The target is a metallo-beta-lactamase-like hydrolase.

Target sequence: MLEYSSIGSGSSGNCHYIGCKNTKILVDAGLSGKKITTNLKDLDIDANTLKGIFITHEHSDHIKGAGILSRKFDIPIFANVKTWCAMKDKLGEIQDKNMKVFENDKTYALDDLIVRPFSTSHDSADSVGFNFYNNKQEKISIATDIGCITENIKKHLYKSKLVVLESNFDSNMLMMGSYPYALKKRVMSETGHLSNEEAAKFCVELVNQGTESILLAHLSKENNFPELAYETSKGILLQNDMIVGQDLKLDVLLRDEASDIYRL

Starting nanobody, numbered sequentially like the target: EVQLVESGGGLVQAGGSLRLSCAASGFTVGDYFMYWYRQAPGKQRVVVASILPDGRTYYSNSVKGRFTISRDNAKNTVYLQMNSLKPEDTAVYYCARSEFRRGSSTLHWGQGTQVTVSS

Computed backbone of the complex, before any changes:
Amino acid sequence: MLEYSSIGSGSSGNCHYIGCKNTKILVDAGLSGKKITTNLKDLDIDANTLKGIFITHEHSDHIKGAGILSRKFDIPIFANVKTWCAMKDKLGEIQDKNMKVFENDKTYALDDLIVRPFSTSHDSADSVGFNFYNNKQEKISIATDIGCITENIKKHLYKSKLVVLESNFDSNMLMMGSYPYALKKRVMSETGHLSNEEAAKFCVELVNQGTESILLAHLSKENNFPELAYETSKGILLQNDMIVGQDLKLDVLLRDEASDIYRL
Amino acid sequence: EVQLVESGGGLVQAGGSLRLSCAASGFTVGDYFMYWYRQAPGKQRVVVASILPDGRTYYSNSVKGRFTISRDNAKNTVYLQMNSLKPEDTAVYYCARSEFRRGSSTLHWGQGTQVTVSS
């Protein structure tokens, strides 16, 4: 058994839940500790059973509640060295036993859950995505806050049964929106964010490589909305003979509510 | 209260053309993601074309270049212009409107209109 739920997704706060038979963890904790605990409880997930919080990068929308959760529930926080250096002073006091370090591209076992962080292209100290495996080698991948689809991202995400993928902005909404031109260029850059069209094109590659479920995540509040992200991917998949509901499951993760639990 | 009524189907020879219409009531077609689907005998219902509120369109490969989805907001109607018809296009054609809830879409369906392409 390997399961996923979004506790919150978007530029204002991100938190993912991963569970298997014996192990439950969070990826990021970018909401208040209270919000995360409440949303976990609504899914019948006991925060006292969490074995770790794995951090993708140090931006506030990924770490806001990590320190509070670690202190309240005695949960280890896992990050690479550069992310620790960038975020340590932002978390408050963390017990030494709960300050855990991982290296990118190495594999770690946490009881029956296998975790592999991999490098991503994002404007931060050393951003990562994650692969998660159960004992049957079924794989869930999380690749949010990415700027472009690199060969490393393809290598790590191919053959995942479920992929959580950034679909941040619609190009038309961004260009017609109120952002200064320099910020528009930064959002579209290779270290910024992935557009709905770029995400949709990559969805085609993922389905060709065995992905069964795609969850679109990290939508811009100002330059996107859920149905537009969904329908852009659905339309581009259609043009590649891939039918949502037949060839894959496609959903969008919502900003202010926990998602349903997705089980492999 | 949402209704979609398709018309314009019929029997046509291979190579011919038909224009399907989908008259909508209970909502404004220009505000929604709208579709044409088809269901061949013994097959699942599959999407052939979609049109977004901003006017972008998407097509399945089996119909791209031959079919055109469009709409007329003043008439509250969605169209499917079908050219260069083939026997494989024989199906019941359905108009559909997207209803987006909880991170995915469901569809409100019309009654369908039969298109039969003879060799």
């Amino acid at each position: 058994m390997l399961e996923y739920s979004s506790i919150g997704s978007g530029s204002s706060g991100n938190c993912h839940y991963i569970g298997c038979k014996n192990t439950k963890i969070l990826v990021d904790a970018g909401l208040s500790g209270k919000k995360i605990t409440t949303n976990l409880k609504d899914l019948d997930i006991d925060a006292n059973t969490l074995k770790g919080i794995f951090i993708t990068h140090e931006h506030s929308d990924h770490i806001k509640g990590a320190g509070i959760l670690s202190r309240k529930f005695d949960i280890p926080i896992f990050a690479n060295v550069k992310t620790w250096c960038a975020m340590k002073d932002k978390l408050g006091e963390i017990q030494d036993k709960n300050m855990k370090v991982f290296e990118n591209d190495k594999t770690y076992a946490l009881d029956d859950l296998i975790v592999r962080p991999f490098s991503t292209s994002h404007d931060s100290a050393d951003s990562v995505g994650f692969n998660f495996y159960n004992n049957k080698q079924e794989k869930i991948s999380i690749a949010t806050d990415i700027g472009c689809i690199t060969e490393n991202i393809k290598k790590h995400l191919y053959k995942s049964k479920l992929v959580v993928l950034e679909s941040n902005f619609d190009s038309n909404m961004l260009m017609m929106g109120s952002y200064p031109y320099a910020l528009k260029k930064r959002v579209m850059s290779e270290t910024g964010h992935l557009s709905n069209e770029e995400a949709a094109k990559f969805c085609v590659e993922l389905v060709n490589q065995g992905t069964e479920s795609i969850l679109l995540a990290h939508l811009s509040k100002e330059n996107n909305f859920p149905e537009l992200a969904y329908e852009t991917s659905k339309g581009i998949l259609l043009q590649n003979d891939m039918i949502v509901g037949q060839d894959l499951k496609l959903d969008v993760l919502l900003r202010d509510e926990a998602s349903d639990i997705y089980r492999l | 209260e949402v209704q979609l009524v398709e018309s314009g189907g019929g029997l046509v020879q291979a190579g011919g053309s038909l224009r399907l219409s989908c008259a909508a009531s209970g909502f404004t077609v220009g505000d929604y993601f709208m579709y044409w689907y088809r269901q061949a005998p013994g097959k699942q219902r599959v999407v052939v074309a979609s049109i977004l509120p901003d006017g972008r369109t998407y097509y399945s490969n089996s119909v791209k270049g031959r079919f055109t989805i469009s709409r007329d907001n003043a008439k509250n109607t969605v169209y499917l212009q079908m050219n260069s018809l083939k026997p494989e296009d024989t199906a019941v054609y359905y108009c559909a409107r997207s209803e987006f809830r909880r991170g995915s879409s469901t569809l409100h369906w019309g009654q369908g209109t039969q298109v039969t392409v003879s060799s």

Every verdict on binding here comes from computed assessments of predicted structures, with nothing measured.

What happens when the nanobody's CDR3 loop takes S98K and R102Q? The candidate is a far poorer predicted binder. In the starting design, S98 hydrogen-bonds to the target's E227, and R102 forms a salt bridge with its D260. The edited nanobody has no reliable placement on the target. Lysine may be too long for the serine's spot, and glutamine gives up a charge, so either could be responsible.

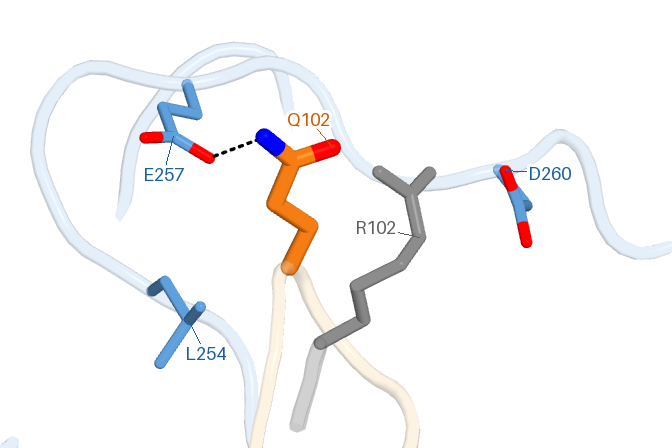
R102Q near target residues L254, E257 and D260, with the old side chain in gray, the new one in orange and the target's residues in blue. The close-ups each come from a single predicted structure, whose polar contacts are dashed; the text counts only contacts that most of the models share.

How about L52I in CDR2 with L107Y in CDR3? This pair is predicted to be helpful and becomes the running best. Isoleucine only grazes the target's L228, as leucine did. L107 had no consistent partner, but Y107 hydrogen-bonds to the target's K234, and the nanobody's Y37 now does too. Those bonds plausibly outweigh two costs: binder D54 sits near the like-charged target D170, and binder Y58 loses contact with target Q239.

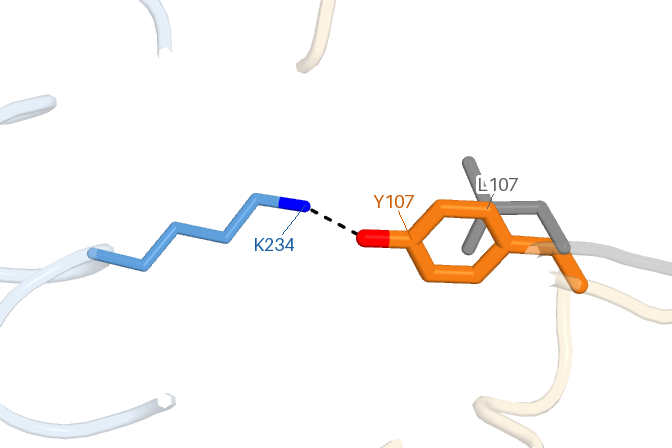
L107Y beside the target's K234.

What if CDR1 takes F33Y while Y107L restores the leucine? The combination is predicted to be very harmful. F33 nestles against the target's F225, E227, L228 and E231, and Y107 supplies a bond to K234. The candidate has no dependable binding pose. Since the starting design managed with L107, suspicion leans toward the added hydroxyl at 33, which may not fit.

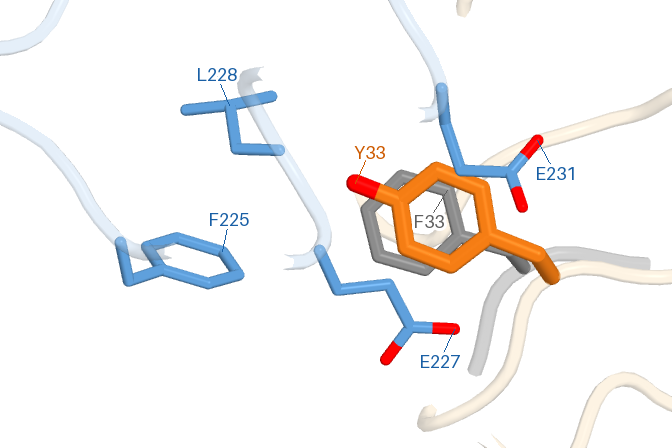
F33Y among the target's F225, E227, L228 and E231.

How does F33H fare alongside T57E in CDR2? It makes a much poorer predicted binder, with no trustworthy interface to inspect. Histidine is smaller and more polar than phenylalanine, so it may suit the target's F225 and L228 less well. T57 only skimmed target Q239, though adding a negative charge near this acidic surface could also matter.

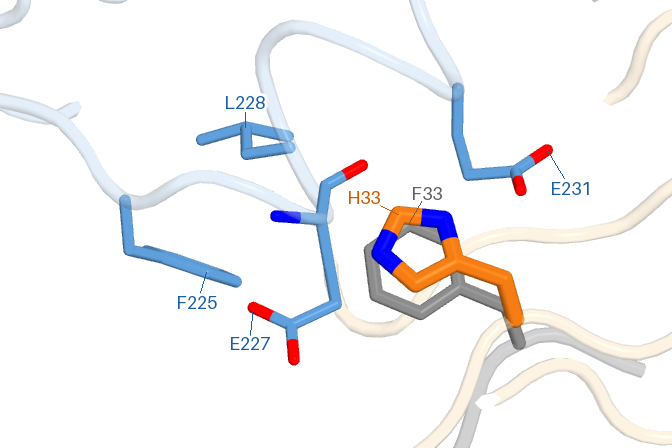
F33H with the target's F225, E227, L228 and E231.

What do Y35F in CDR1 and S104N in CDR3 do? They are predicted to be very harmful. Y35 hydrogen-bonds to the target's E231, and S104 rests against its Y230. Phenylalanine lacks the hydroxyl for that bond, while asparagine needs more room than serine. Either might explain why the nanobody can no longer be placed with confidence.

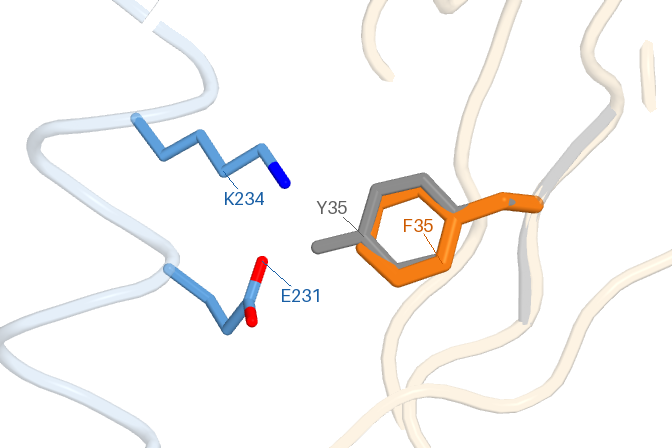
Y35F laid onto the earlier design's pose, near the target's E231 and K234.

How does CDR3 respond to S104W and Y107E? The result is a far poorer predicted binder. A bulky ring replaces the small serine against target Y230, and an acid replaces the tyrosine bonded to target K234. Glutamate could in principle pair with that lysine, so crowding by tryptophan seems likelier, but no reliable pose emerges to confirm it.

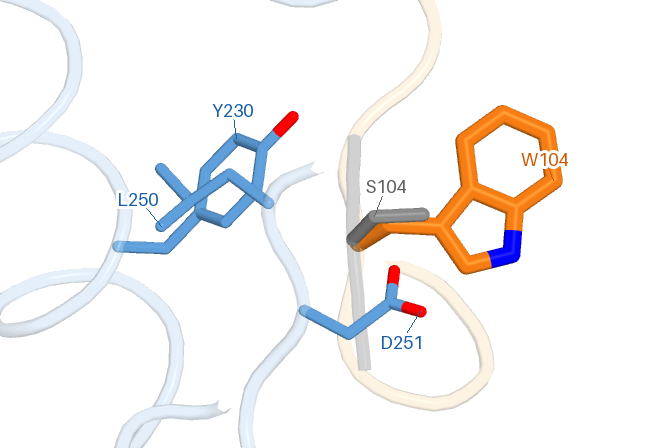
S104W near the target's Y230, L250 and D251.

What about F33S, D54S and S98R, one edit in each CDR? Together they are predicted to be very harmful, leaving the binding mode uncertain. Serine at 33 removes the ring that lay against target F225 and L228. D54S removes a possible repulsion from target D170, but also the carboxylate bonded to N172. Arginine at 98 complements target E227 in charge, yet may be too large where serine already reached it.

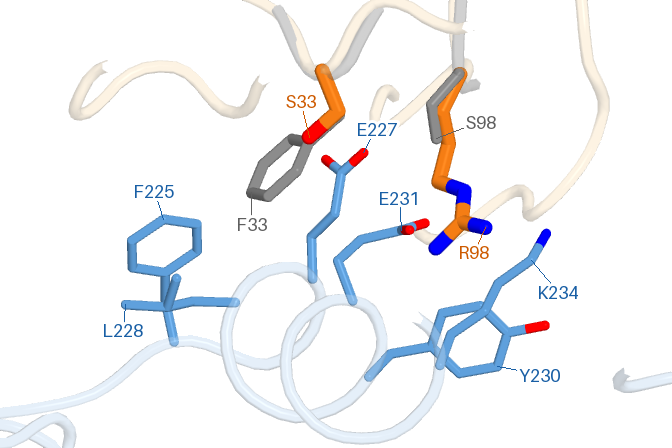
S98R and F33S laid onto the earlier design's pose, with the target's F225, E227, L228, Y230, E231 and K234.

Where do F100I, S104R and S105Y take CDR3? They yield a much poorer predicted binder that docks in no convincing way. In the running best, F100 lies across the target's P226, E227, Y230 and V252. Both serines touch Y230, and S105 also hydrogen-bonds to target E231. Losing the flat ring while enlarging two small residues may spoil the loop's close fit.

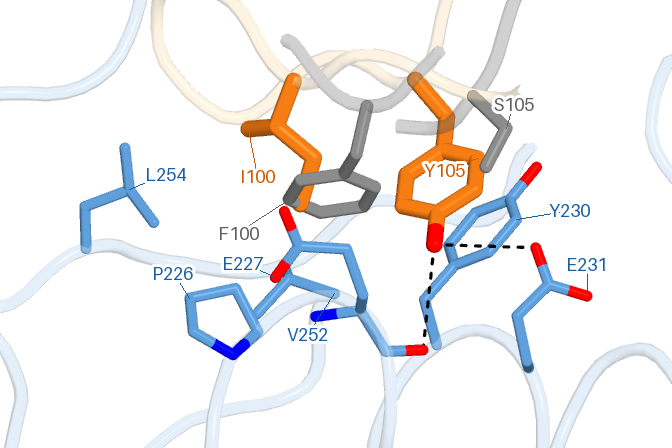
F100I and S105Y with the target's P226, E227, Y230, E231, V252 and L254.

What comes of Y32A, I52F and S105G, spread across the three CDRs? This candidate is a better predicted binder and takes over as the running best. Where I52 merely brushed target L228, F52 presses against L228, E231 and T232, suggesting that the ring fills unused space along the helix. Position 32 has no consistent contact before or after.

G105 gives up serine's bond to target E231, but the nanobody's S98 gains one. Binder S104 trades its Y230 contact for a hydrogen bond to target D251, and Y58 regains target Q239. In the framework, S60 loses target L238 and N61 loses a backbone bond to target D241. F52 is an appealing explanation, though no edit is isolated.

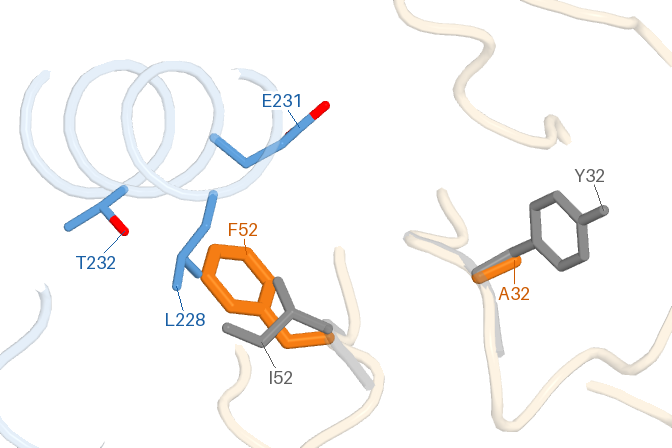
I52F and Y32A, shown with the target's L228, E231 and T232.

What happens when Y58F in CDR2 accompanies Y107E? The pair is predicted to be helpful, and both edits join the running best. F58 keeps tyrosine's contacts with target G235 and Q239, though not I236. E107 turns the hydrogen bond to target K234 into a salt bridge. The framework also gains a backbone bond from R45 to target Q246 and recovers S60's contact with target L238. Since glutamate is accommodated here, S104W looks more likely to have caused the earlier setback.

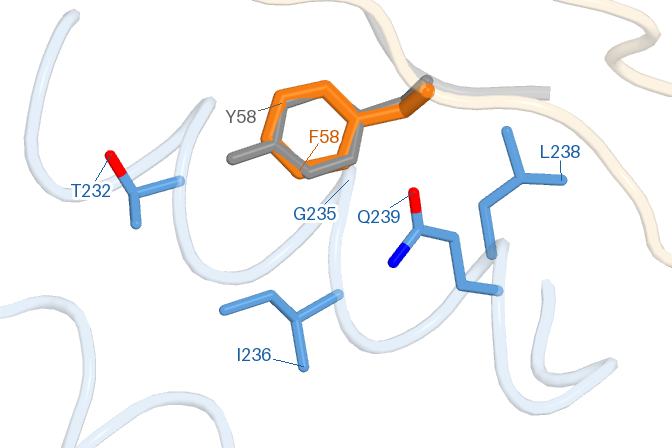
Y58F beside the target's T232, G235, I236, L238 and Q239.

How do R56Y and Y59F in CDR2 combine with S98G? They make a far poorer predicted binder. R56 formed salt bridges with the target's D170 and E197, whereas tyrosine finds no lasting partner. S98 hydrogen-bonded to target E227 and E231, while glycine hardly reaches E227. Binder Y35 also stops packing against E231. Position 59 only skims target L238 and Q239 either way, so the lost polar contacts are the likelier cause.

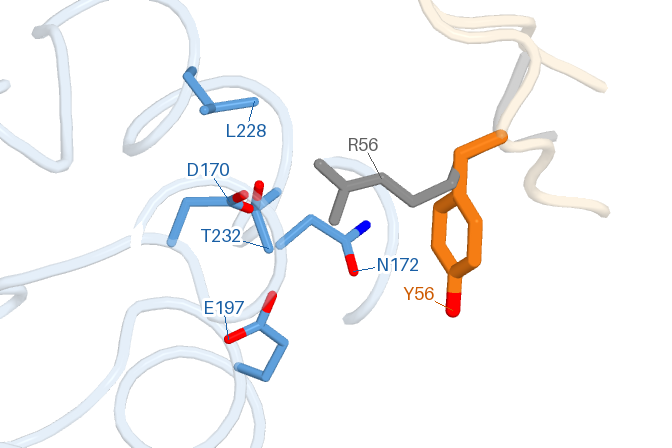
R56Y with the target's D170, N172, E197, L228 and T232.

What is the effect of F52Y with S98D? It is predicted to be very harmful, and no clear pose remains. Aspartate puts a negative charge where serine bonded to the target's acidic E227 and E231, which should be repulsive. Tyrosine's hydroxyl may also be awkward where F52 meets target L228, E231 and T232.

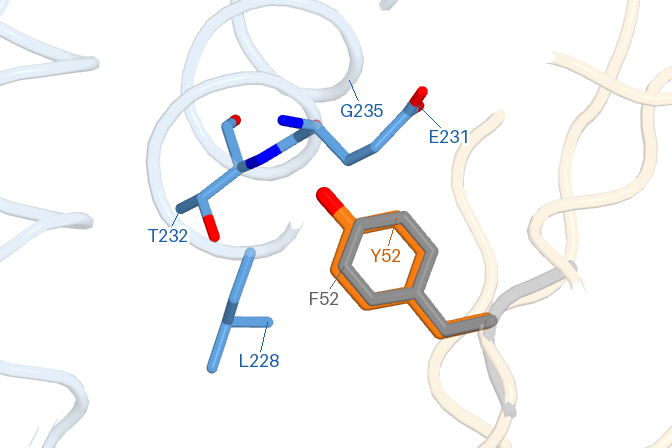
F52Y near the target's L228, E231, T232 and G235.

And D54S together with G103V in CDR3? This is a much poorer predicted binder, without a settled position on the target. In the running best, D54 makes only glancing contact with target N172, but G103 forms a backbone-to-backbone hydrogen bond with V252 on a target strand. Branched valine may block that approach or resist a backbone shape that glycine adopts easily, although D54S cannot be cleared.

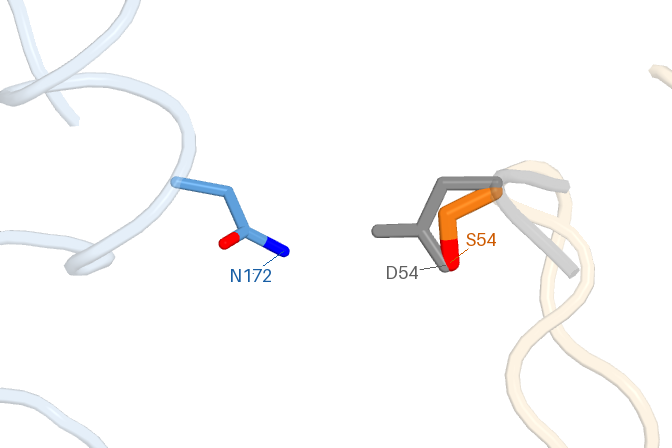
D54S laid onto the earlier design's pose, beside the target's N172.

What do F33S, F58G and E107D bring? The trio is predicted to be very harmful. It strips away the ring against target F225 and L228 and the ring against target G235 and Q239, and it shortens the acid that reaches K234. With no credible pose to examine, lost packing is a reasonable but unproven explanation.

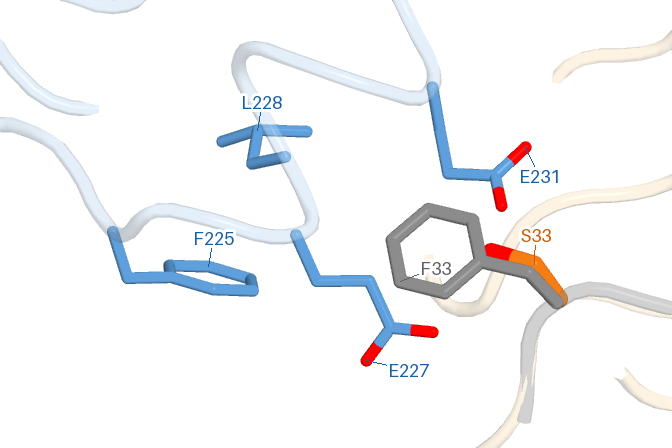
F33S laid onto the earlier design's pose, with the target's F225, E227, L228 and E231.

The best design overall is the candidate that added Y58F and Y107E. It is a far better predicted binder than the start, has a confidently modelled interface, and carries the net edits Y32A, L52F, Y58F, S105G and L107E.

Final sequence: EVQLVESGGGLVQAGGSLRLSCAASGFTVGDAFMYWYRQAPGKQRVVVASIFPDGRTFYSNSVKGRFTISRDNAKNTVYLQMNSLKPEDTAVYYCARSEFRRGSGTEHWGQGTQVTVSS

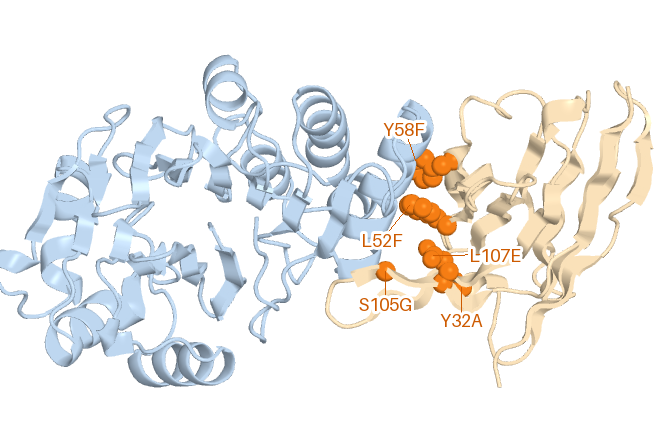
The whole final complex, with the target in pale blue, the binder in pale orange and side chains that differ from the start as orange spheres.

For this target, the predictions favor aromatic rings along the helix from P226 to Q239, supplied by the binder's F33, F52, F58 and F100. Around them, they favor partners for the target's charges: binder R56 for D170 and E197, R102 for E257, and E107 with Y37 for K234. Hydroxyls on binder Y35 and S98 engage target E231, with S98 also reaching E227. Small residues at 103 to 105 appear to let CDR3 approach target D251 and V252, while framework residues contact L238, Q239, D241 and Q246.

The predictions disfavor candidates that replace F33 or S98, enlarge G103 or S104, or remove Y35's hydroxyl or R56's charge. Each of those edits came with others, so these are inferences. The pattern is most consistent at 33 and 98, where every departure from phenylalanine or serine belongs to a far poorer predicted binder.